User: The target is a transcription termination/antitermination NusG family protein from Enterobacteriaceae.

Target sequence: MKGQKQFYLLQCSPHFHQSVLLQLSRSGIAYYNPVIRTFYKRRDCSAYRGQIMPMFPGYVFVLLDFEVVHPSCFTRMKNVYGLVSFGEYPAEVPLSVINEVALLNKSNFC

Starting binder: MKIREGAERLRDAKDSEGKSLYPEYLILERPLRKYDGMSEEERRSFRAVARYFLREYERYIRKAAQ

Predicted starting complex, target first:
Amino acid sequence: MKGQKQFYLLQCSPHFHQSVLLQLSRSGIAYYNPVIRTFYKRRDCSAYRGQIMPMFPGYVFVLLDFEVVHPSCFTRMKNVYGLVSFGEYPAEVPLSVINEVALLNKSNFC
Amino acid sequence: MKIREGAERLRDAKDSEGKSLYPEYLILERPLRKYDGMSEEERRSFRAVARYFLREYERYIRKAAQ
Repeated sequence: MKGQKQFYLLQCSPHFHQSVLLQLSRSGIAYYNPVIRTFYKRRDCSAYRGQIMPMFPGYVFVLLDFEVVHPSCFTRMKNVYGLVSFGEYPAEVPLSVINEVALLNKSNFC
Repeated sequence: MKIREGAERLRDAKDSEGKSLYPEYLILERPLRKYDGMSEEERRSFRAVARYFLREYERYIRKAAQ
């Protein structure tokens, strides 16, 4: 269907994952970024601390309509490698995958 | 455990252009190490994404091996 938004998987530098999310936000691109809460003891604290980290560092689900957002815009984003593709075309993420994740994990929808 | 077995197949695999899939292995392996400590909601999210990832890459690897 023309003009329909689909989810795709964006690959980026794991080290700069958070700055890529900021770039997506500033560009008005909706994304879903699953996270995992971890616990560790910091040497400057007497107690354990919770830390939120990307579940899949370097990967972000992005909601795109290629008639609105041309794929070449990602080649200009700093620290973005592109959309995950198998062959010549970006791989669409099935809605069943997204719905399962979204129903159980509300974090980081923009 | 099908997800761990699938991830191990990525470890030494290459895509159709000869590029190593080891980074993709690490993307699954790192959260998989933390799986037992995840909440059930986190586990469901991990499984959904991991199955998608493995299905796409395994299909790609299988075609390259034929």

Reply: All structures and binding changes here are computed predictions, not measurements.

User: The binder's Glu56 rests against the target's Phe86. Can I swap glutamate 56 to tryptophan without losing binding?

Reply: No, predicted binding drops. The binder no longer has a reliable placement on the target, so new contacts can't be described. The large indole ring may crowd this spot.

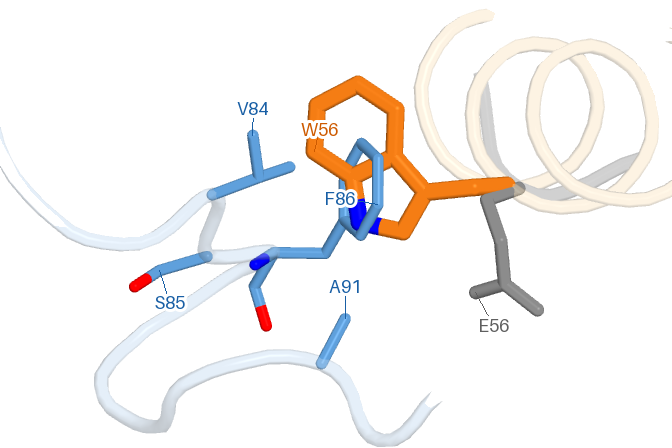
Glutamate 56 to tryptophan, overlaid on the baseline near target Phe86, with the old side chain gray, the new one orange and target residues blue. In every panel, a dashed line is a polar contact in that particular model; the description keeps to bonds found in a majority of the models.

User: The binder's Phe46 lies against target Met55 and Phe56. Suppose I change phenylalanine 46 to alanine. What happens?

Reply: Binding is expected to weaken, and the docking becomes uncertain. A methyl group probably can't cover the hydrophobic patch that the ring covers.

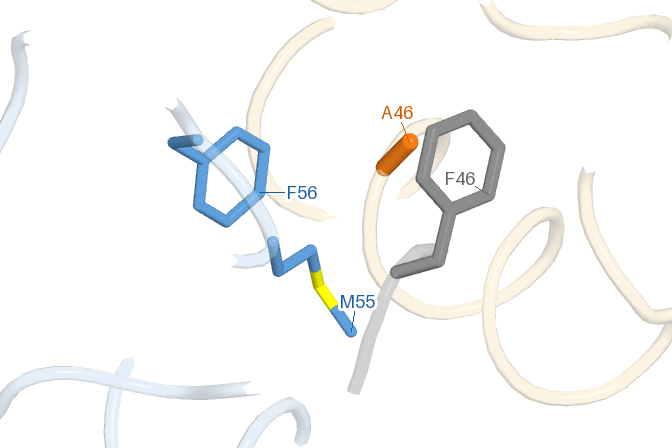
Phenylalanine 46 to alanine, beside target Met55 and Phe56.

User: Binder Met38 touches target Ile36, and binder Glu41 touches target Leu104. How does swapping methionine 38 to arginine and glutamate 41 to isoleucine affect the favorability of binding?

Reply: It goes down in the prediction, with no dependable bound structure. A charge beside nonpolar Ile36 on the target could be costly, but the two swaps can't be judged separately.

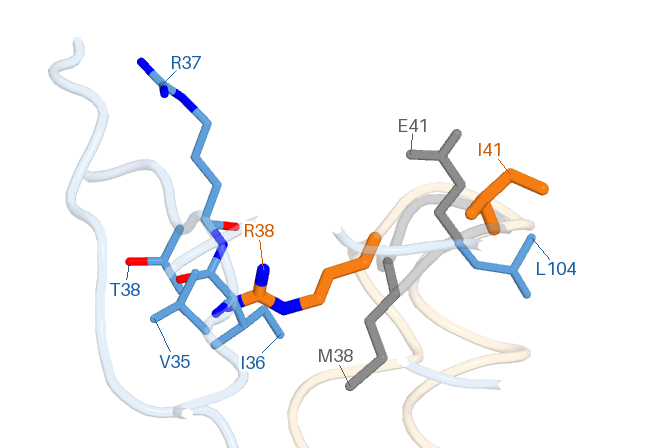
Methionine 38 to arginine and glutamate 41 to isoleucine, overlaid on the baseline near target Ile36 and Leu104.

User: I need a design at least as good as the baseline. Does glutamate 56 to aspartate, at the contact with target Phe86, clear that bar?

Reply: No, it is predicted to fall short, and its position on the target is unclear. Aspartate keeps the charge but is a carbon shorter and less suited to a helix, so reach or helix stability may matter.

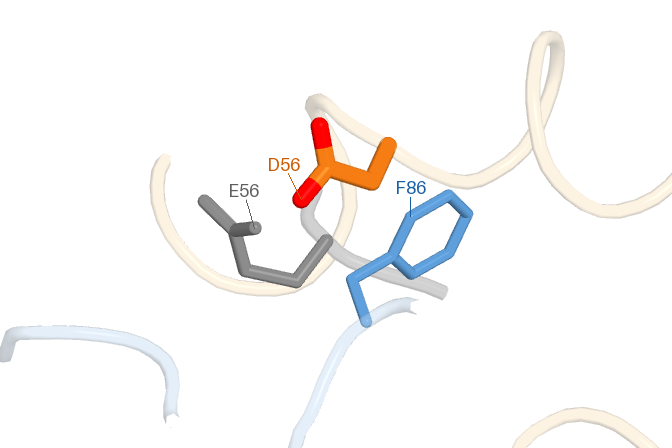
Glutamate 56 to aspartate, beside target Phe86.

User: Binder Pro31 meets target Phe56, and binder Tyr57 meets target Phe86. What follows from proline 31 to glycine plus tyrosine 57 to alanine?

Reply: Decline, as modelled. No trustworthy complex emerges, and the starting binder remains the baseline. Both swaps remove surface that lies against a target ring, so either could be responsible.

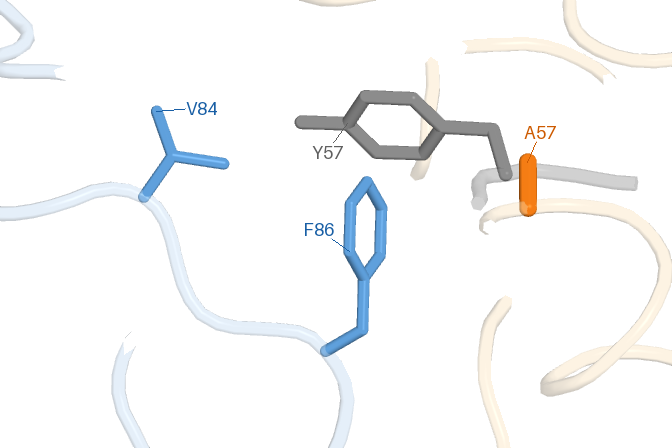
Tyrosine 57 to alanine, near target Val84 and Phe86.

User: The binder's Ile27 touches target Tyr59. Can I order isoleucine 27 to leucine without worrying about binding?

Reply: Yes, predicted binding improves greatly, and this becomes the baseline. Leu27 reaches target Leu9 and Phe56 as well as Tyr59. Nearby, the backbone of binder Pro23 gains a hydrogen bond to target Tyr59, while binder Arg30 meets target Pro14 and hydrogen-bonds to the backbone of target Pro57. Isoleucine branches right beside the backbone, and moving that branch outward plausibly lets the second helix settle against this hydrophobic patch.

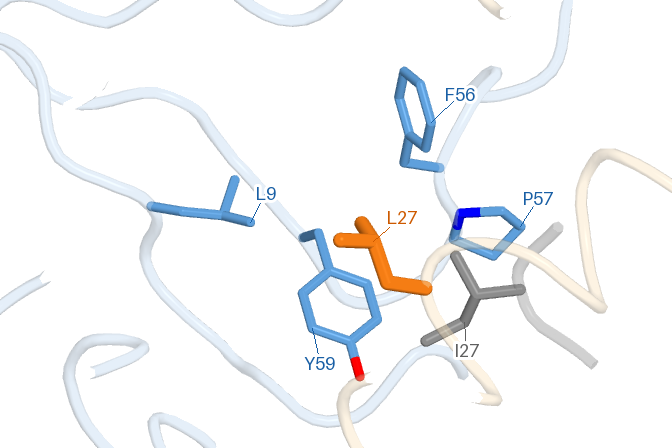
Isoleucine 27 to leucine, among target Leu9, Phe56, Pro57 and Tyr59.

User: Suppose I change leucine 27 to tyrosine, where it nestles among target Leu9, Phe56 and Tyr59. What happens?

Reply: Modelled binding weakens sharply, leaving no convincing docked arrangement. The space probably can't hold a rigid ring with a polar tip.

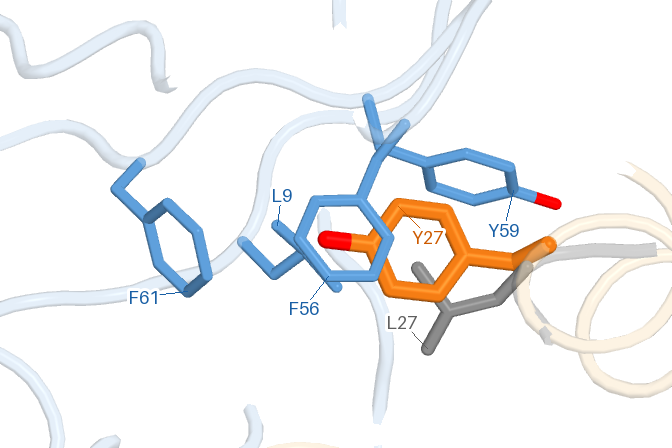
Leucine 27 to tyrosine, overlaid on the baseline near target Leu9, Phe56, Tyr59 and Phe61.

User: The binder's Tyr60 lies on target Phe86 and Gly87. How does tyrosine 60 to glutamate affect the favorability of binding?

Reply: It is predicted to go up, and the swap joins the baseline. Glu60 still touches target Phe86 and hydrogen-bonds to the backbone of target Gly87, which binder Glu17 now also contacts. The gain may come from that bond, or from clearing a bulky ring away from the target's loop.

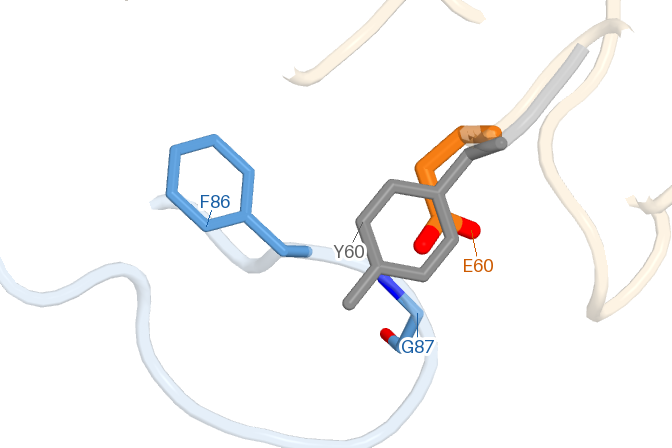
Tyrosine 60 to glutamate, beside target Phe86 and Gly87.

User: Binder Pro23 bonds through its backbone to target Tyr59. Binder Tyr52 contacts target Phe86, Val93, Pro94 and Val97 and hydrogen-bonds to the backbone of target Glu92. Does proline 23 to glutamate with tyrosine 52 to valine at least match the baseline?

Reply: No, it falls far short in the prediction, and the binding geometry is unresolved. Valine lacks tyrosine's reach and hydroxyl, which is a plausible cause, though losing the proline may also contribute.

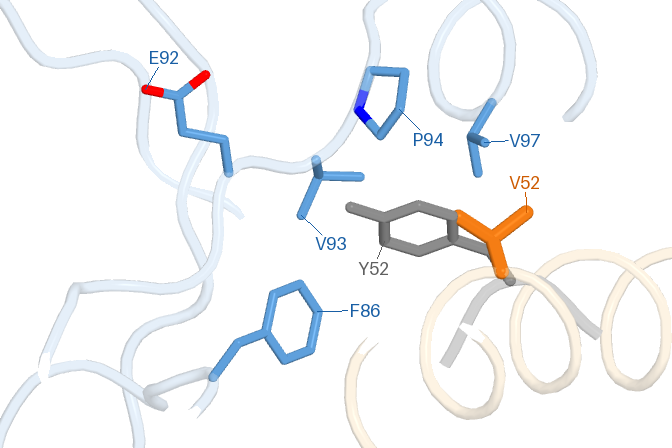
Tyrosine 52 to valine, overlaid on the baseline near target Phe86, Glu92, Val93, Pro94 and Val97.

User: Binder Tyr52 fills that same site, and binder Glu56 shares its contact with target Phe86. What is the verdict on tyrosine 52 to methionine plus glutamate 56 to valine?

Reply: Decline, and a steep predicted one. The binder can't be placed with confidence. Methionine offers no ring or hydroxyl, and valine is a poor helix former at an already sensitive position, so both are suspects.

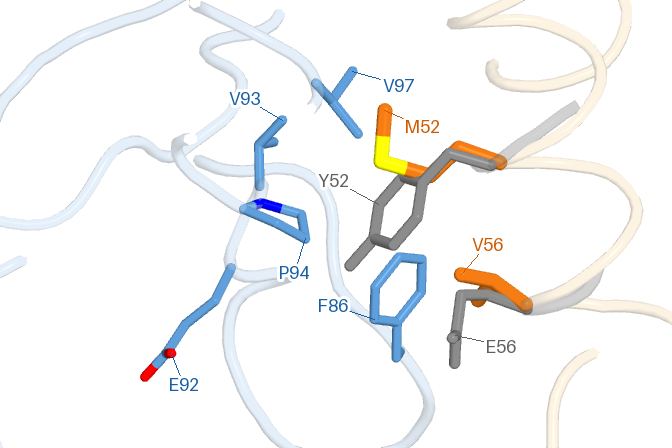
Tyrosine 52 to methionine and glutamate 56 to valine, overlaid on the baseline near target Phe86, Val93 and Pro94.

User: The binder's Gly37 makes no consistent contact with the target. Can I safely swap glycine 37 to arginine?

Reply: No, computed binding drops a long way. Arg37 has no lasting target contact either, so contacts don't explain the loss. Glycine ends the second helix and may permit a backbone turn that arginine resists.

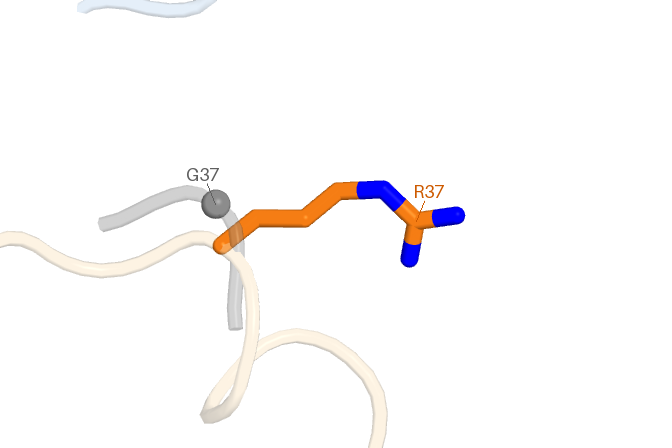
Glycine 37 to arginine, with no target residue near enough to draw.

User: The binder's Glu41 only grazes target Leu104 in this baseline. Suppose I introduce glutamate 41 to asparagine. What happens?

Reply: Little change is predicted, so the baseline stays. Asn41 sits against target Leu104, while binder Glu17 loses touch with target Gly87 and Glu88. That separation also relieves a close pair of negative charges, so small effects may cancel.

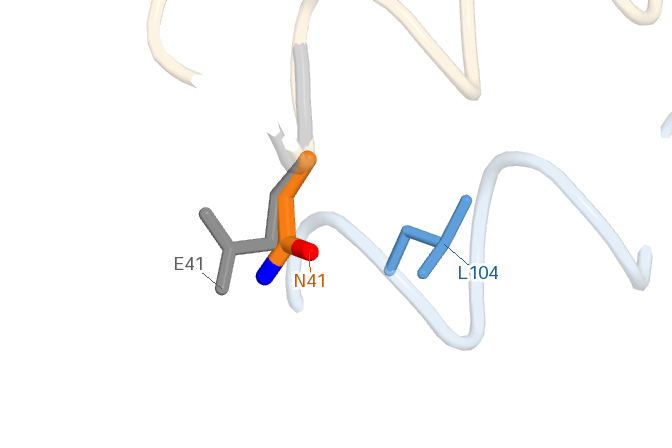
Glutamate 41 to asparagine, beside target Leu104.

User: Binder Ser45 touches target Met55 and Val101, and binder Ala48 touches target Glu100. How do serine 45 to alanine and alanine 48 to arginine together affect the favorability of binding?

Reply: It rises in the prediction, and both swaps enter the baseline. Ala45 contacts target Val101 and Leu104. Arg48 lies along target Val97, Glu100 and Val101, forming a salt bridge with that glutamate. Alanine suits a helix facing nonpolar neighbors, and arginine supplies both a long stem and a complementary charge, so either or both may help.

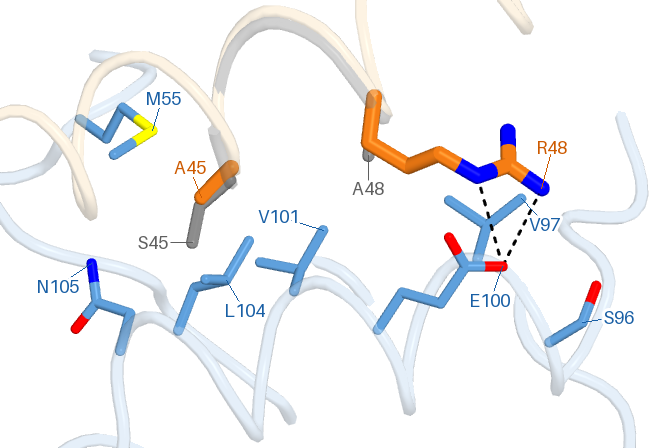
Serine 45 to alanine and alanine 48 to arginine, facing target Val97, Glu100, Val101 and Leu104.

User: The binder's Pro31 now rests on target Met55 and Phe56. What does proline 31 to tryptophan bring?

Reply: Decline, by a wide modelled margin. No clear binding mode remains. Compact proline probably fits where the two proteins come too close to admit an indole.

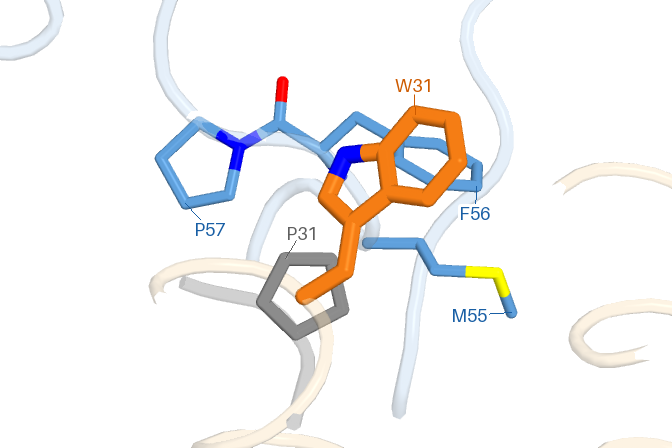
Proline 31 to tryptophan, overlaid on the baseline near target Met55, Phe56 and Pro57.

User: Binder Ser16 just brushes target Gly87, while binder Glu60 bonds to that residue's backbone and touches target Phe86. What verdict describes the effect of serine 16 to histidine plus glutamate 60 to valine?

Reply: None, or nearly none, in the prediction, so neither swap is kept. His16 contacts target Gly87 and Glu88, hydrogen-bonding to the latter, while binder Glu17 loses both contacts. Val60 keeps target Phe86 but gives up the backbone bond. Gains may offset losses, or that bond may matter little.

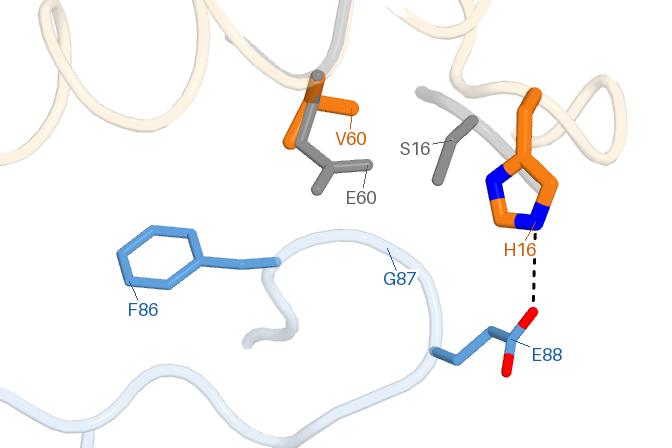
Serine 16 to histidine and glutamate 60 to valine, around target Phe86, Gly87 and Glu88.

User: The binder's Leu27 contacts target Leu9, Phe56 and Tyr59. Can I order leucine 27 to methionine without losing binding?

Reply: Yes, binding is expected to hold steady, though leucine stays in the baseline. Met27 touches only target Tyr59, and binder Arg30 lets go of target Pro14 and Pro57. Since those losses cost so little, what matters may be a medium-sized nonpolar side chain with no branch beside the backbone.

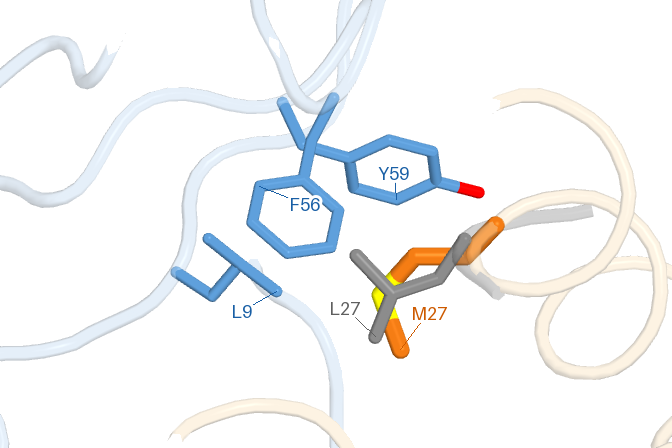
Leucine 27 to methionine, near target Leu9, Phe56 and Tyr59.

User: Binder Leu26 skims target Tyr59, and binder Met38 leans on target Ile36. Suppose I combine leucine 26 to isoleucine with methionine 38 to phenylalanine. What happens?

Reply: Predicted binding weakens greatly. Ile26 has no regular target contact, Phe38 touches target Ile36 and Met55, and binder Lys34 loses target Ile36. The ring may displace that lysine, or isoleucine may disturb the helix, but the contacts don't settle it.

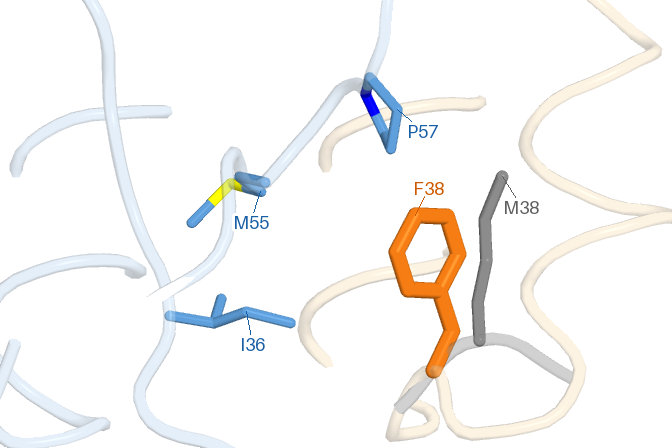
Methionine 38 to phenylalanine, with the baseline overlaid on the variant near target Ile36, Met55 and Pro57.

User: The binder's Glu56 still lies against target Phe86. How does glutamate 56 to leucine affect the favorability of binding?

Reply: It falls steeply in the prediction. Leu56 contacts target Val84 and Phe86, but the binder docks differently. With tryptophan and aspartate also faring worse, glutamate's combination of length and polarity may help hold the baseline arrangement.

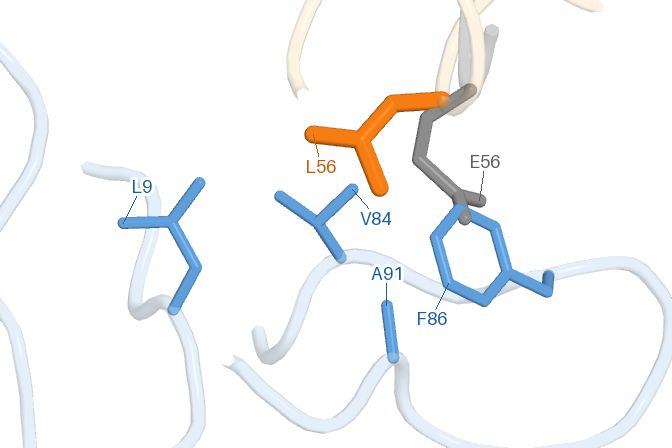
Glutamate 56 to leucine, with the baseline overlaid on the variant near target Val84 and Phe86.

User: The binder's Arg44 touches target Leu104. Is a design with arginine 44 to glutamate at least as good as the baseline?

Reply: Yes, it roughly matches it in predicted binding, and the baseline is unchanged. Glu44 also touches target Leu104, suggesting that this contact uses the side chain's carbon stem whatever its charge.

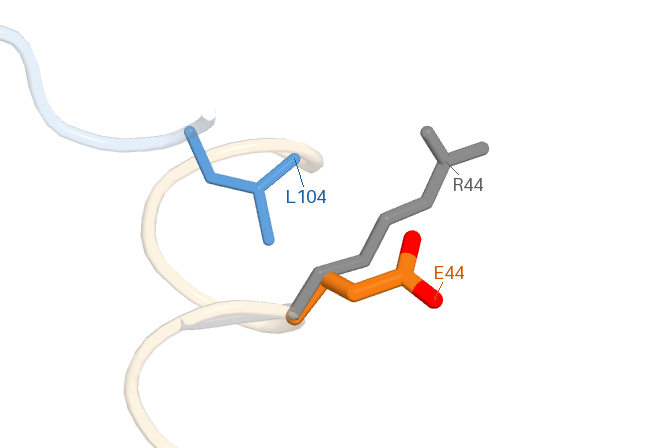
Arginine 44 to glutamate, beside target Leu104.

User: Which design is best overall?

Reply: The one combining isoleucine 27 to leucine, serine 45 to alanine, alanine 48 to arginine and tyrosine 60 to glutamate. It is predicted to bind far better than the starting binder, with a confidently modelled interface.

Its sequence: MKIREGAERLRDAKDSEGKSLYPEYLLLERPLRKYDGMSEEERRAFRRVARYFLREYEREIRKAAQ

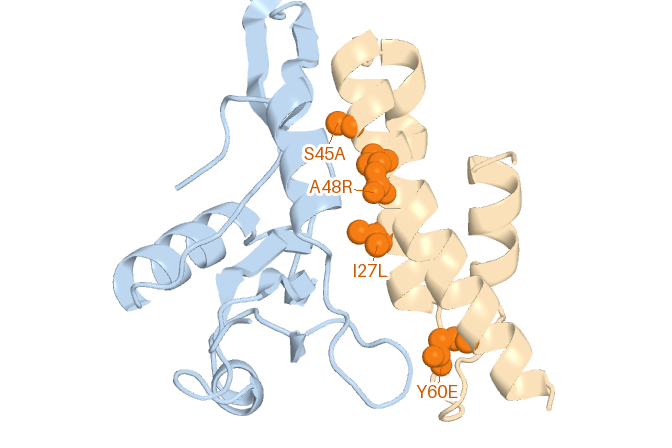
The whole final complex, with the target pale blue, the binder pale orange and side chains that differ from the start as orange spheres.

User: What does this target want from a binder?

Reply: The predictions favor two helices fitted closely to a largely hydrophobic surface. Around target Phe56 and Tyr59, they favor leucine or methionine at binder position 27, compact proline at 31 and phenylalanine at 46. Around target Phe86, they favor glutamate at binder position 56 and glutamate over tyrosine at 60. Binder Tyr52 and Tyr57 look worth keeping, though each is changed only alongside another swap. Binder Val49 and Phe53 add nonpolar contacts but are untested.

Facing the target helix that carries Glu100 and Val101, the favored pair is alanine at binder position 45 and arginine at 48. Binder positions 41 and 44 seem more forgiving, each accepting another polar residue.

The predictions argue against large rings at binder positions 27 and 31, against shortening Glu56 or making it hydrophobic, and, less certainly, against replacing Met38. They also favor leaving the binder's Gly37 alone, even though it makes no lasting contact with the target.